Side-chain choices in a minibinder against a YbgC/FadM thioesterase

The surface covered by the binder combined an exposed β-strand edge, a neighbouring helix and nearby loops. It belonged to a YbgC/FadM family acyl-CoA thioesterase from Alphaproteobacteria, and the binder was a miniprotein of 63 residues. All structures were computer models, and all effects on binding were predicted from those models rather than measured.

Target sequence: MSAREWPDLAGRIEGQTHILPVRVYYEDTDFSGIVYHANYLRFAERGRSDFLRVVGISHTELFDGEDPLAFAIHRMEIDFVKPARIDELLEVHTRYTRAGGARLEAEQAIYRQAAGELDPIWRAKVFAAVIDLKGRPRRMPAEVRDALKTYVQPAVQ

Starting binder sequence: PRKLELDPKTDFKLARLDFDLKTGEIKLTVENQKGQIALVTKRSVDSLWDKILNNPGAVEVLN

Structure prediction before any mutation:
């Protein structure tokens, strides 16, 4: 690893869970230093994106090919447990629960980390579909499905 | 009709976002700690949260 590489920039996988550390900055918070509700969704998006990056999937491979495809969220189910505040250290935990057909689904949690302990503050289930440029559902590319298959852990039904 | 009672910093229990991929409309359904359920529809996530958090008294409770 060269001296210019930052191995933790995209987080890391532990078992079947991707973990992305996030520091809360003033830009993430309202006047009182509490994180805006919409910004938890931005933290979660980084986690989902960096999971795909760590397993070798990139936006360029999906969007700029001969048949451009994208992931589009069609539903999120969110539990706001506790607020996060300025300068706190958070961990975004991401686990993919489905990667097949036209569907990519994830369970995510955000924890506040302090003194080596994790406090759950936010949870979500995320439901995405693979779509083409016209918004029509399309089959997930085999490269994406295969990169994720050892990490996919189906939700308990 | 009852209006949504909300402390915007602490009082959410659950939220659900539904994205209509064809129209670009986004529907936010929230439940507060008292079990009140409210619905807001906008075209951006920031506008949804702004409506709920900054003007909850203008949001109608569904239950």
């Amino acid at each position: 690893m060269s001296a210019r590489e930052w191995p933790d920039l995209a987080g890391r996988i532990e078992g079947q869970t991707h973990i992305l550390p996030v520091r809360v900055y003033y830009e993430d918070t309202d006047f009182s230093g509490i994180v805006y509700h919409a910004n938890y969704l931005r933290f979660a998006e980084r986690g989902r994106s960096d999971f795909l990056r760590v397993v070798g999937i990139s936006h360029t491979e999906l969007f700029d090919g001969e048949d451009p495809l994208a992931f589009a969220i069609h539903r999120m189910e969110i539990d706001f447990v506790k607020p996060a505040r300025i300068d706190e250290l958070l961990e975004v935990h991401t686990r993919y629960t489905r990667a097949g057909g036209a569907r990519l689904e994830a369970e995510q949690a955000i924890y506040r980390q302090a003194a080596g302990e994790l406090d759950p503050i936010w949870r979500a289930k995320v439901f995405a579909a693979v779509i083409d440029l016209k918004g029509r559902p399309r089959r997930m590319p085999a490269e994406v499905r295969d990169a994720l298959k050892t990490y996919v852990q189906p939700a308990v039904q | 009709p009852r209006k949504l009672e909300l402390d915007p910093k602490t009082d959410f229990k659950l939220a659900r976002l539904d994205f209509d991929l064809k129209t670009g409309e986004i529907k936010l359904t929230v439940e507060n700690q008292k079990g009140q359920i409210a619905l807001v529809t906008k075209r951006s996530v920031d506008s949804l949260w702004d409506k709920i958090l900054n003007n909850p008294g203008a949001v109608e409770v569904l239950n």

In the starting design, the binder's first strand ran along the target's strand, with backbone hydrogen bonds from binder A15, L17 and F19 to target I78, M76 and H74, respectively. From the binder's helix, D46 formed a salt bridge with target R42, W49 lay against target H37, A38 and F80, and L53 touched target H37. Binder K9, in a loop, reached target D30, S32 and I34. Each variant was made from the best design so far, called the current lead, and compared with it. Replacements always refer to the binder.

1. The replacement F19Y ranked lower than the starting design. Besides its backbone hydrogen bond, F19 had rested against target I73 and H74. Tyrosine adds only a hydroxyl group, which may have been costly to accommodate without a hydrogen-bond partner. The variant could not be placed reliably on the target, so this remained an inference.

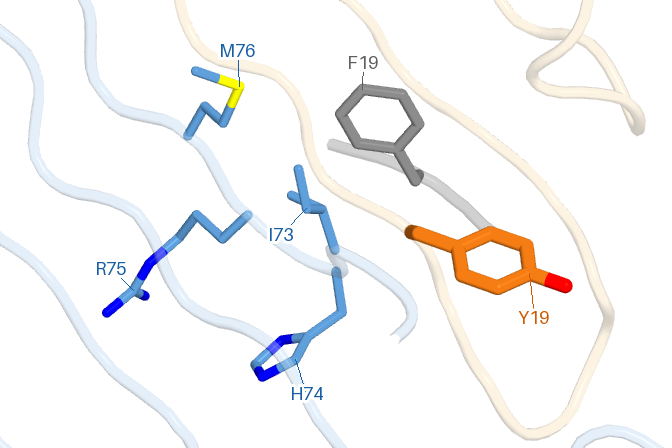
Binder F19Y, with the old side chain in gray, the new one in orange and target I73, H74, R75 and M76 in blue. These views use one predicted model apiece and draw its polar contacts as dashes; the description keeps to bonds found in a majority of the models.

2. With L17M and L21W together, predicted affinity fell. Binder L17 had lain against target M76, and L21, in the loop after the strand, against target A72 and H74. Methionine is more flexible than leucine and tryptophan much larger, so either could have disturbed the fit, but the modelled complex was too uncertain to tell.

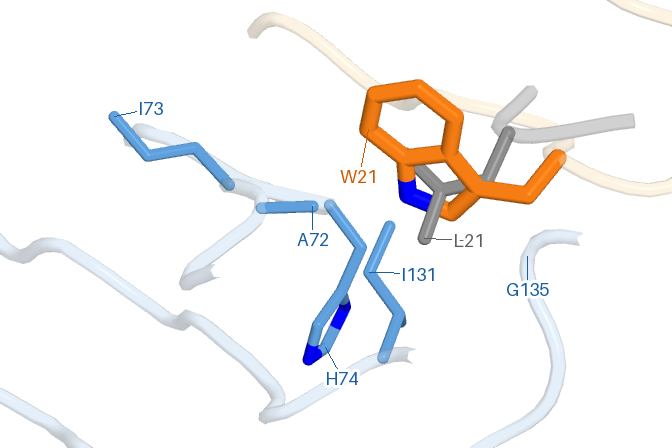
L21W beside target A72, I73, H74 and I131.

3. W49N was predicted to weaken binding. The tryptophan had spanned target H37 and A38 in the helix and F80 in the strand. No dependable binding arrangement emerged for asparagine, which was probably too short and polar to cover the same patch.

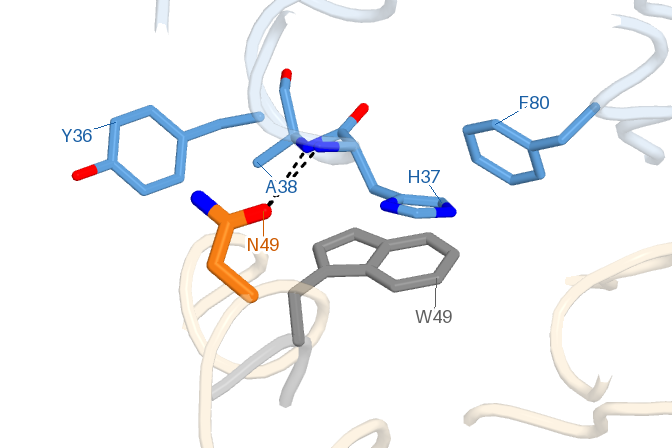
W49N with target Y36, H37, A38 and F80.

4. The A15P variant ranked far lower. Binder A15 had touched target F80 and made a backbone hydrogen bond with target I78. Proline lacks an amide hydrogen and restricts the backbone, so it plausibly interfered with strand pairing, although the variant's position on the target was unresolved.

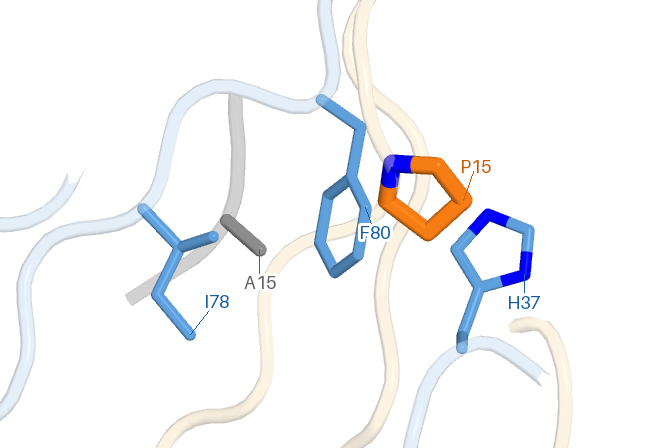
A15P laid onto the earlier design's pose, near target H37, I78 and F80.

5. L53S was expected to reduce affinity greatly. The leucine had extended from the binder's helix to the ring of target H37, while the serine variant yielded no trustworthy complex. A small polar side chain would offer that ring little nonpolar surface, and might also make the binder's helix less stable.

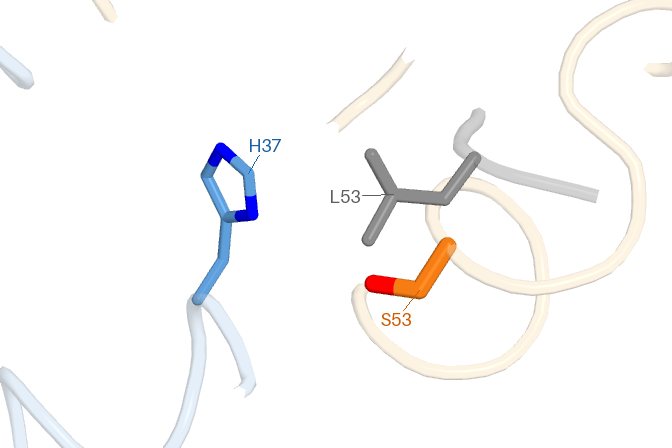
L53S next to target H37.

6. Combining D18L with F19T lowered predicted affinity. Binder D18 had only grazed target H74 and R75, whereas F19 had sat against target I73 and H74. Losing the aromatic ring was one plausible cause and losing the charge another. With both changed and no reliable placement, their effects could not be separated.

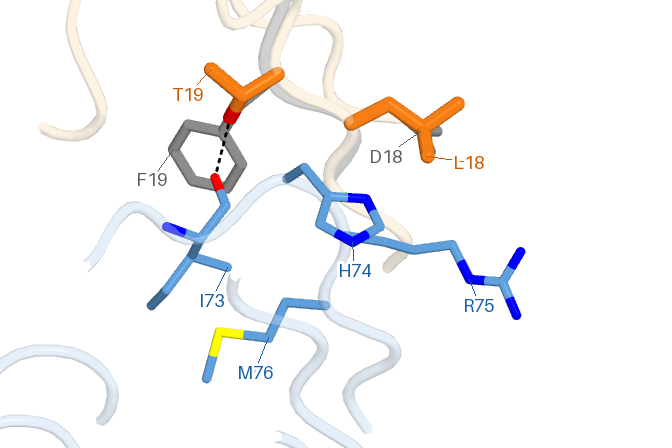
D18L and F19T alongside target I73, H74, R75 and M76.

7. With K13F, predicted affinity rose sharply, and this variant became the current lead. The lysine had made only glancing contact with target I78, D79 and F80. Phenylalanine settled against target H37 and F80 and formed a backbone hydrogen bond with F80, extending the strand pairing. Binder F12 meanwhile shifted from those rings to target D79 and V81. The gain probably came from having ring packing and backbone pairing at the same position.

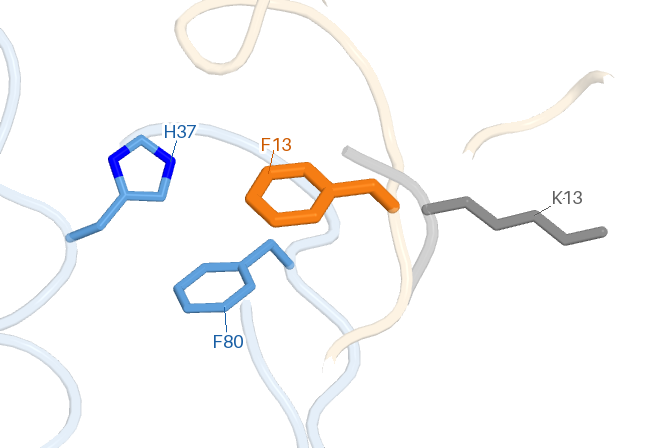
K13F with target H37 and F80.

8. W49F was predicted to strengthen binding greatly and was carried forward with K13F. Phenylalanine kept the tryptophan's contacts with target H37, A38 and F80. Elsewhere, binder V45 came against target A38, and binder K9 lost touch with target I34. Since the partners of position 49 were unchanged, the smaller ring may simply have fitted them better and let the binder's helix seat more closely.

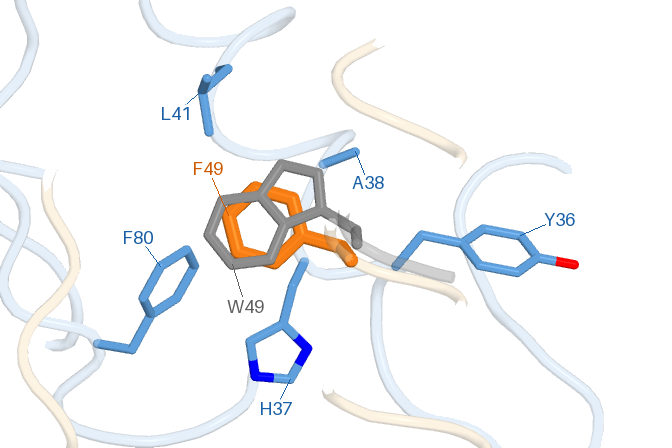
W49F among target Y36, H37, A38, L41 and F80.

9. The pair F13L and F49Y ranked far below the current lead. Both phenylalanines had contacted target H37 and F80, and the variant had no well-defined position on the target. Leucine removed a flat ring from this cluster, while tyrosine brought a hydroxyl that may have been hard to bury. Either or both could have been responsible.

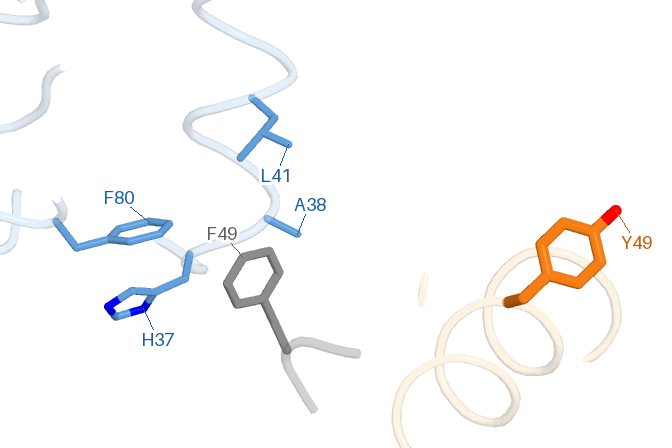
F49Y superimposed on the earlier design's pose, with target H37, A38, L41 and F80.

10. D18L, this time alone, caused a large fall in predicted affinity. The aspartate's marginal contacts with target H74 and R75 did not explain so large an effect, and the leucine variant could not be placed with confidence. Perhaps the negative charge complemented target R75 at a distance, or a polar residue there suited the binder's own fold.

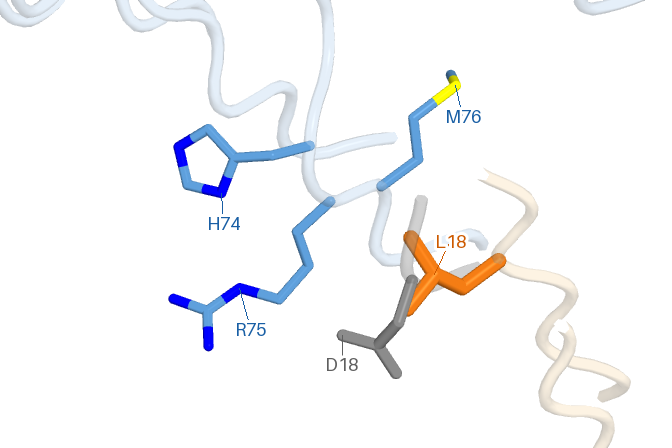
D18L overlaid on the earlier design's pose, beside target H74, R75 and M76.

11. F49I was expected to reduce affinity substantially. Isoleucine still met target H37 and A38 but no longer reached F80, and binder V45 left target A38. A new hydrogen bond from the backbone of binder P8 to target H37 and renewed contact between binder K9 and target I34 did not compensate. Being nonpolar was evidently insufficient, and a side chain branched close to the backbone may have had an unsuitable shape.

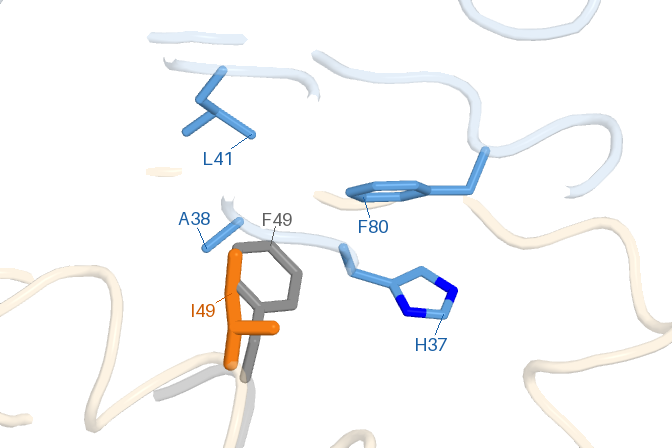
F49I facing target H37, A38, L41 and F80.

12. Predicted affinity dropped steeply with A15D. The alanine had been tucked against target F80, beside its backbone link to target I78. Aspartate can still make that hydrogen bond, but it would bring a larger, charged group into nonpolar surroundings. This was a likely cause, though no reliable complex was available to show it.

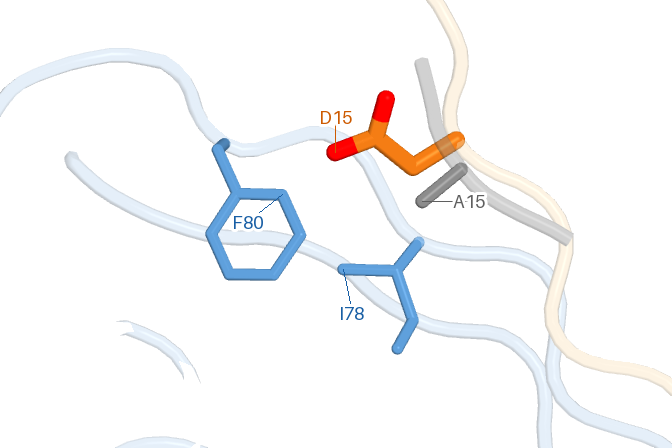
A15D near target I78 and F80.

13. F49M ranked about level with the current lead, which kept its phenylalanine. Methionine preserved the contacts with target H37, A38 and F80, and binder V45 gained one with target L41. An aromatic ring therefore seemed dispensable at position 49, provided a long, flexible nonpolar chain could fill the same space.

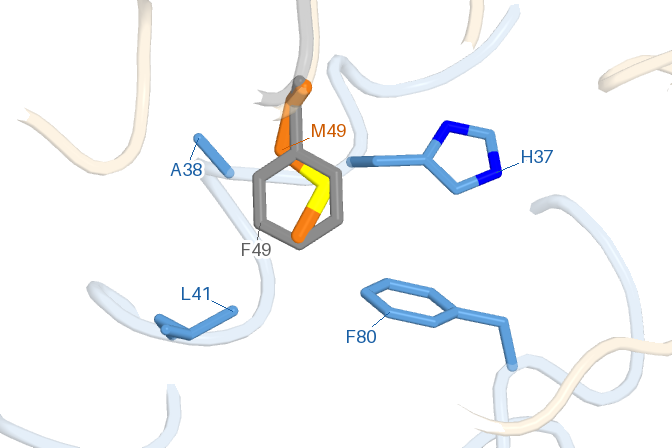
F49M with target H37, A38, L41 and F80.

14. Together, L17Y and F49I were predicted to weaken binding severely. Tyrosine kept the backbone hydrogen bond to target M76, but its side chain lay against target L41 and I78 instead of M76. Binder D50 gained contacts with target Y36 and H37, including a hydrogen bond to the H37 backbone, while binder V45 lost target A38. F49I had ranked far lower alone, so the tyrosine's share was unclear. Here isoleucine did reach target F80 as well as H37 and A38, suggesting that touching these residues did not ensure a good fit.

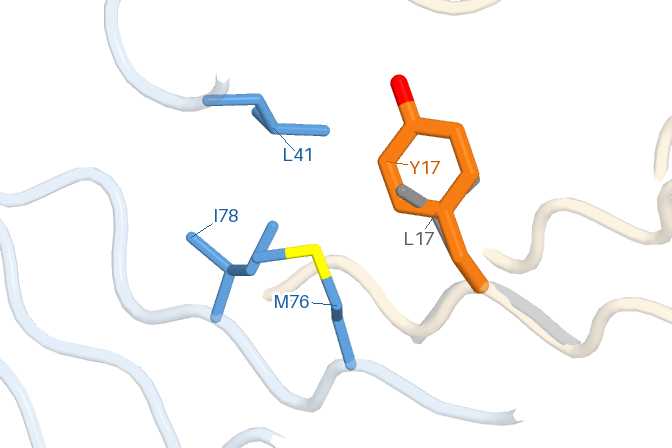
L17Y among target L41, M76 and I78.

15. The variant carrying F12D and K42G ranked higher and became the current lead. Binder F12 had touched target D79 and V81, and aspartate retained only V81. Binder position 42, in the third strand, had no persistent target contact before or after, and binder V45 lost its contact with target A38. These changes did not explain the gain. Aspartate may have suited a partly exposed loop, or glycine may have adjusted the binder's fold, but neither replacement was tested alone.

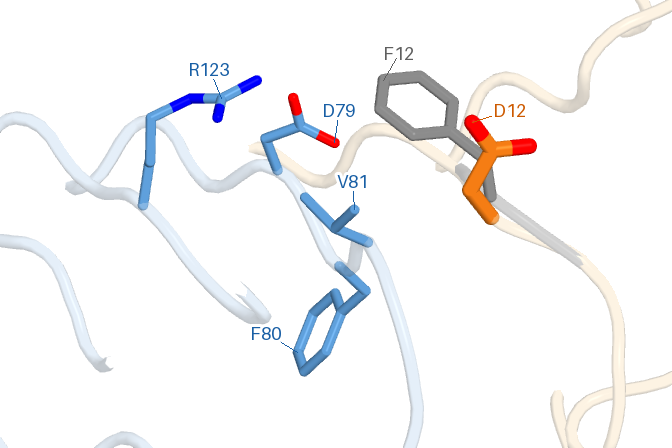
F12D with target D79, F80, V81 and R123.

16. L17F with D46F was expected to reduce affinity. Binder F17 kept the backbone bond to target M76 and reached target L41 and I78, and binder F49 also gained contact with L41. Binder F46 lay against target Y36, A38 and R42, but the salt bridge to R42 was gone. The added nonpolar contact may not have repaid the lost charge pair, or the ring at position 17 may have crowded the interface.

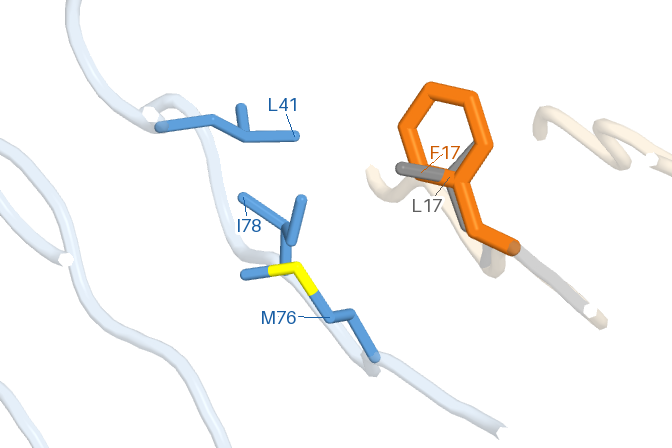
L17F beside target L41, M76 and I78.

17. L14Y left predicted affinity essentially unchanged and was not carried forward. Leucine had touched target D79, whereas tyrosine leaned on target E77, and binder R16 gained a salt bridge with E77. Position 14 faced acidic side chains on the target's strand, probably in an open setting with room for either residue.

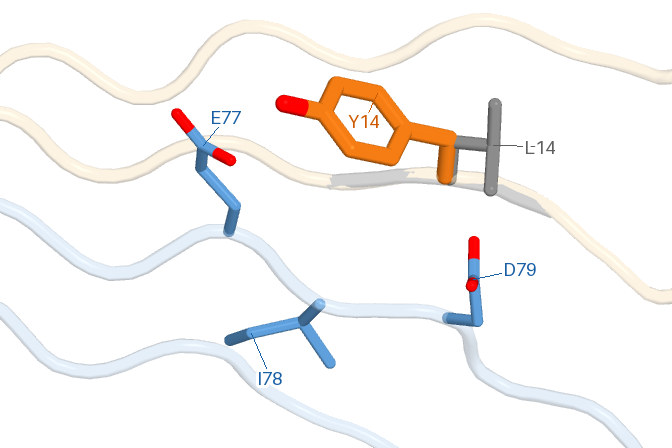
L14Y alongside target E77, I78 and D79.

18. When D46Y was paired with F49V, the design ranked far lower. Tyrosine contacted target A38 and R42 without the salt bridge, and valine met target H37 and A38 but fell short of F80. The backbone of binder P8 gained a hydrogen bond to target H37, while binder K9 lost target S32. Valine branches like isoleucine and plausibly shared its poor fit, although the lost charge pair could also have contributed.

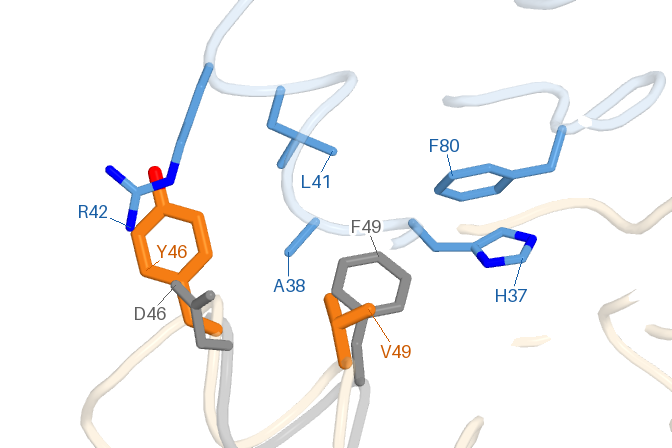
D46Y and F49V with target H37, A38, L41, R42 and F80.

19. K9Q was predicted to make no appreciable difference to binding, so the current lead stood. In that design the lysine simply rested against target S32. Glutamine formed a hydrogen bond with S32 and touched target I34. Such loop contacts may have gained little over the interactions with water that they replaced.

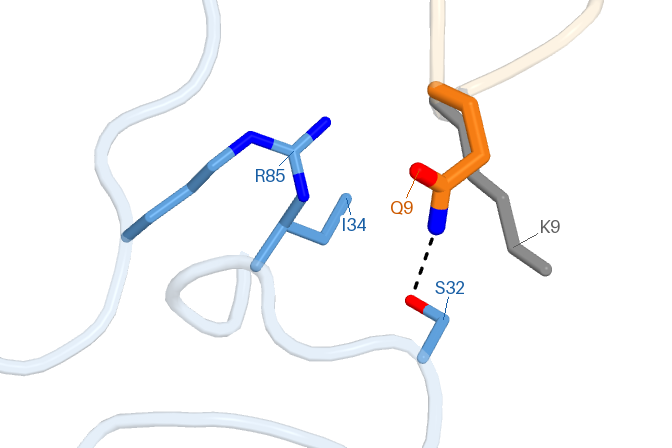
K9Q near target S32, I34 and R85.

The best design overall was variant 15, which carried F12D, K13F, K42G and W49F. It ranked far higher than the starting design, and its interface was predicted with confidence.

Final binder sequence: PRKLELDPKTDDFLARLDFDLKTGEIKLTVENQKGQIALVTGRSVDSLFDKILNNPGAVEVLN

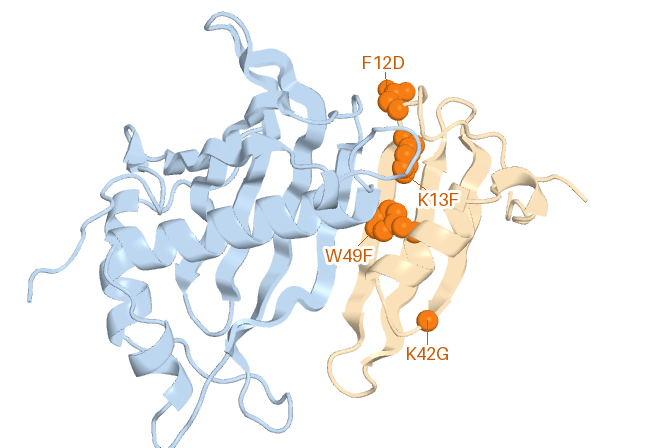
The whole final complex, with the target in pale blue, the binder in pale orange and the side chains that differ from the start as orange spheres.

Against this target, the predictions favored a binder strand paired with the target's strand edge, through backbone hydrogen bonds from binder positions 13, 15, 17 and 19 to target F80, I78, M76 and H74. The preferred side chains were phenylalanine at 13 and 19 and a small alanine at 15. Leucine remained at 17 and 21, where alternatives were tried only in pairs. The largest predicted gains came around target H37 and F80, where binder F13 was joined from the helix by phenylalanine or methionine at 49, with leucine at 53 also covering H37.

Around this core, the predictions favored aspartate at binder position 18 and, on the evidence of paired replacements only, the salt bridge from binder D46 to target R42 and the combination of binder D12 and G42. Binder positions 9 and 14 tolerated the alternatives tried. The choices to avoid were proline or aspartate at 15, leucine at 18, tyrosine at 19, small polar residues at 49 or 53, and β-branched residues at 49, where the bulky tryptophan also ranked far below phenylalanine.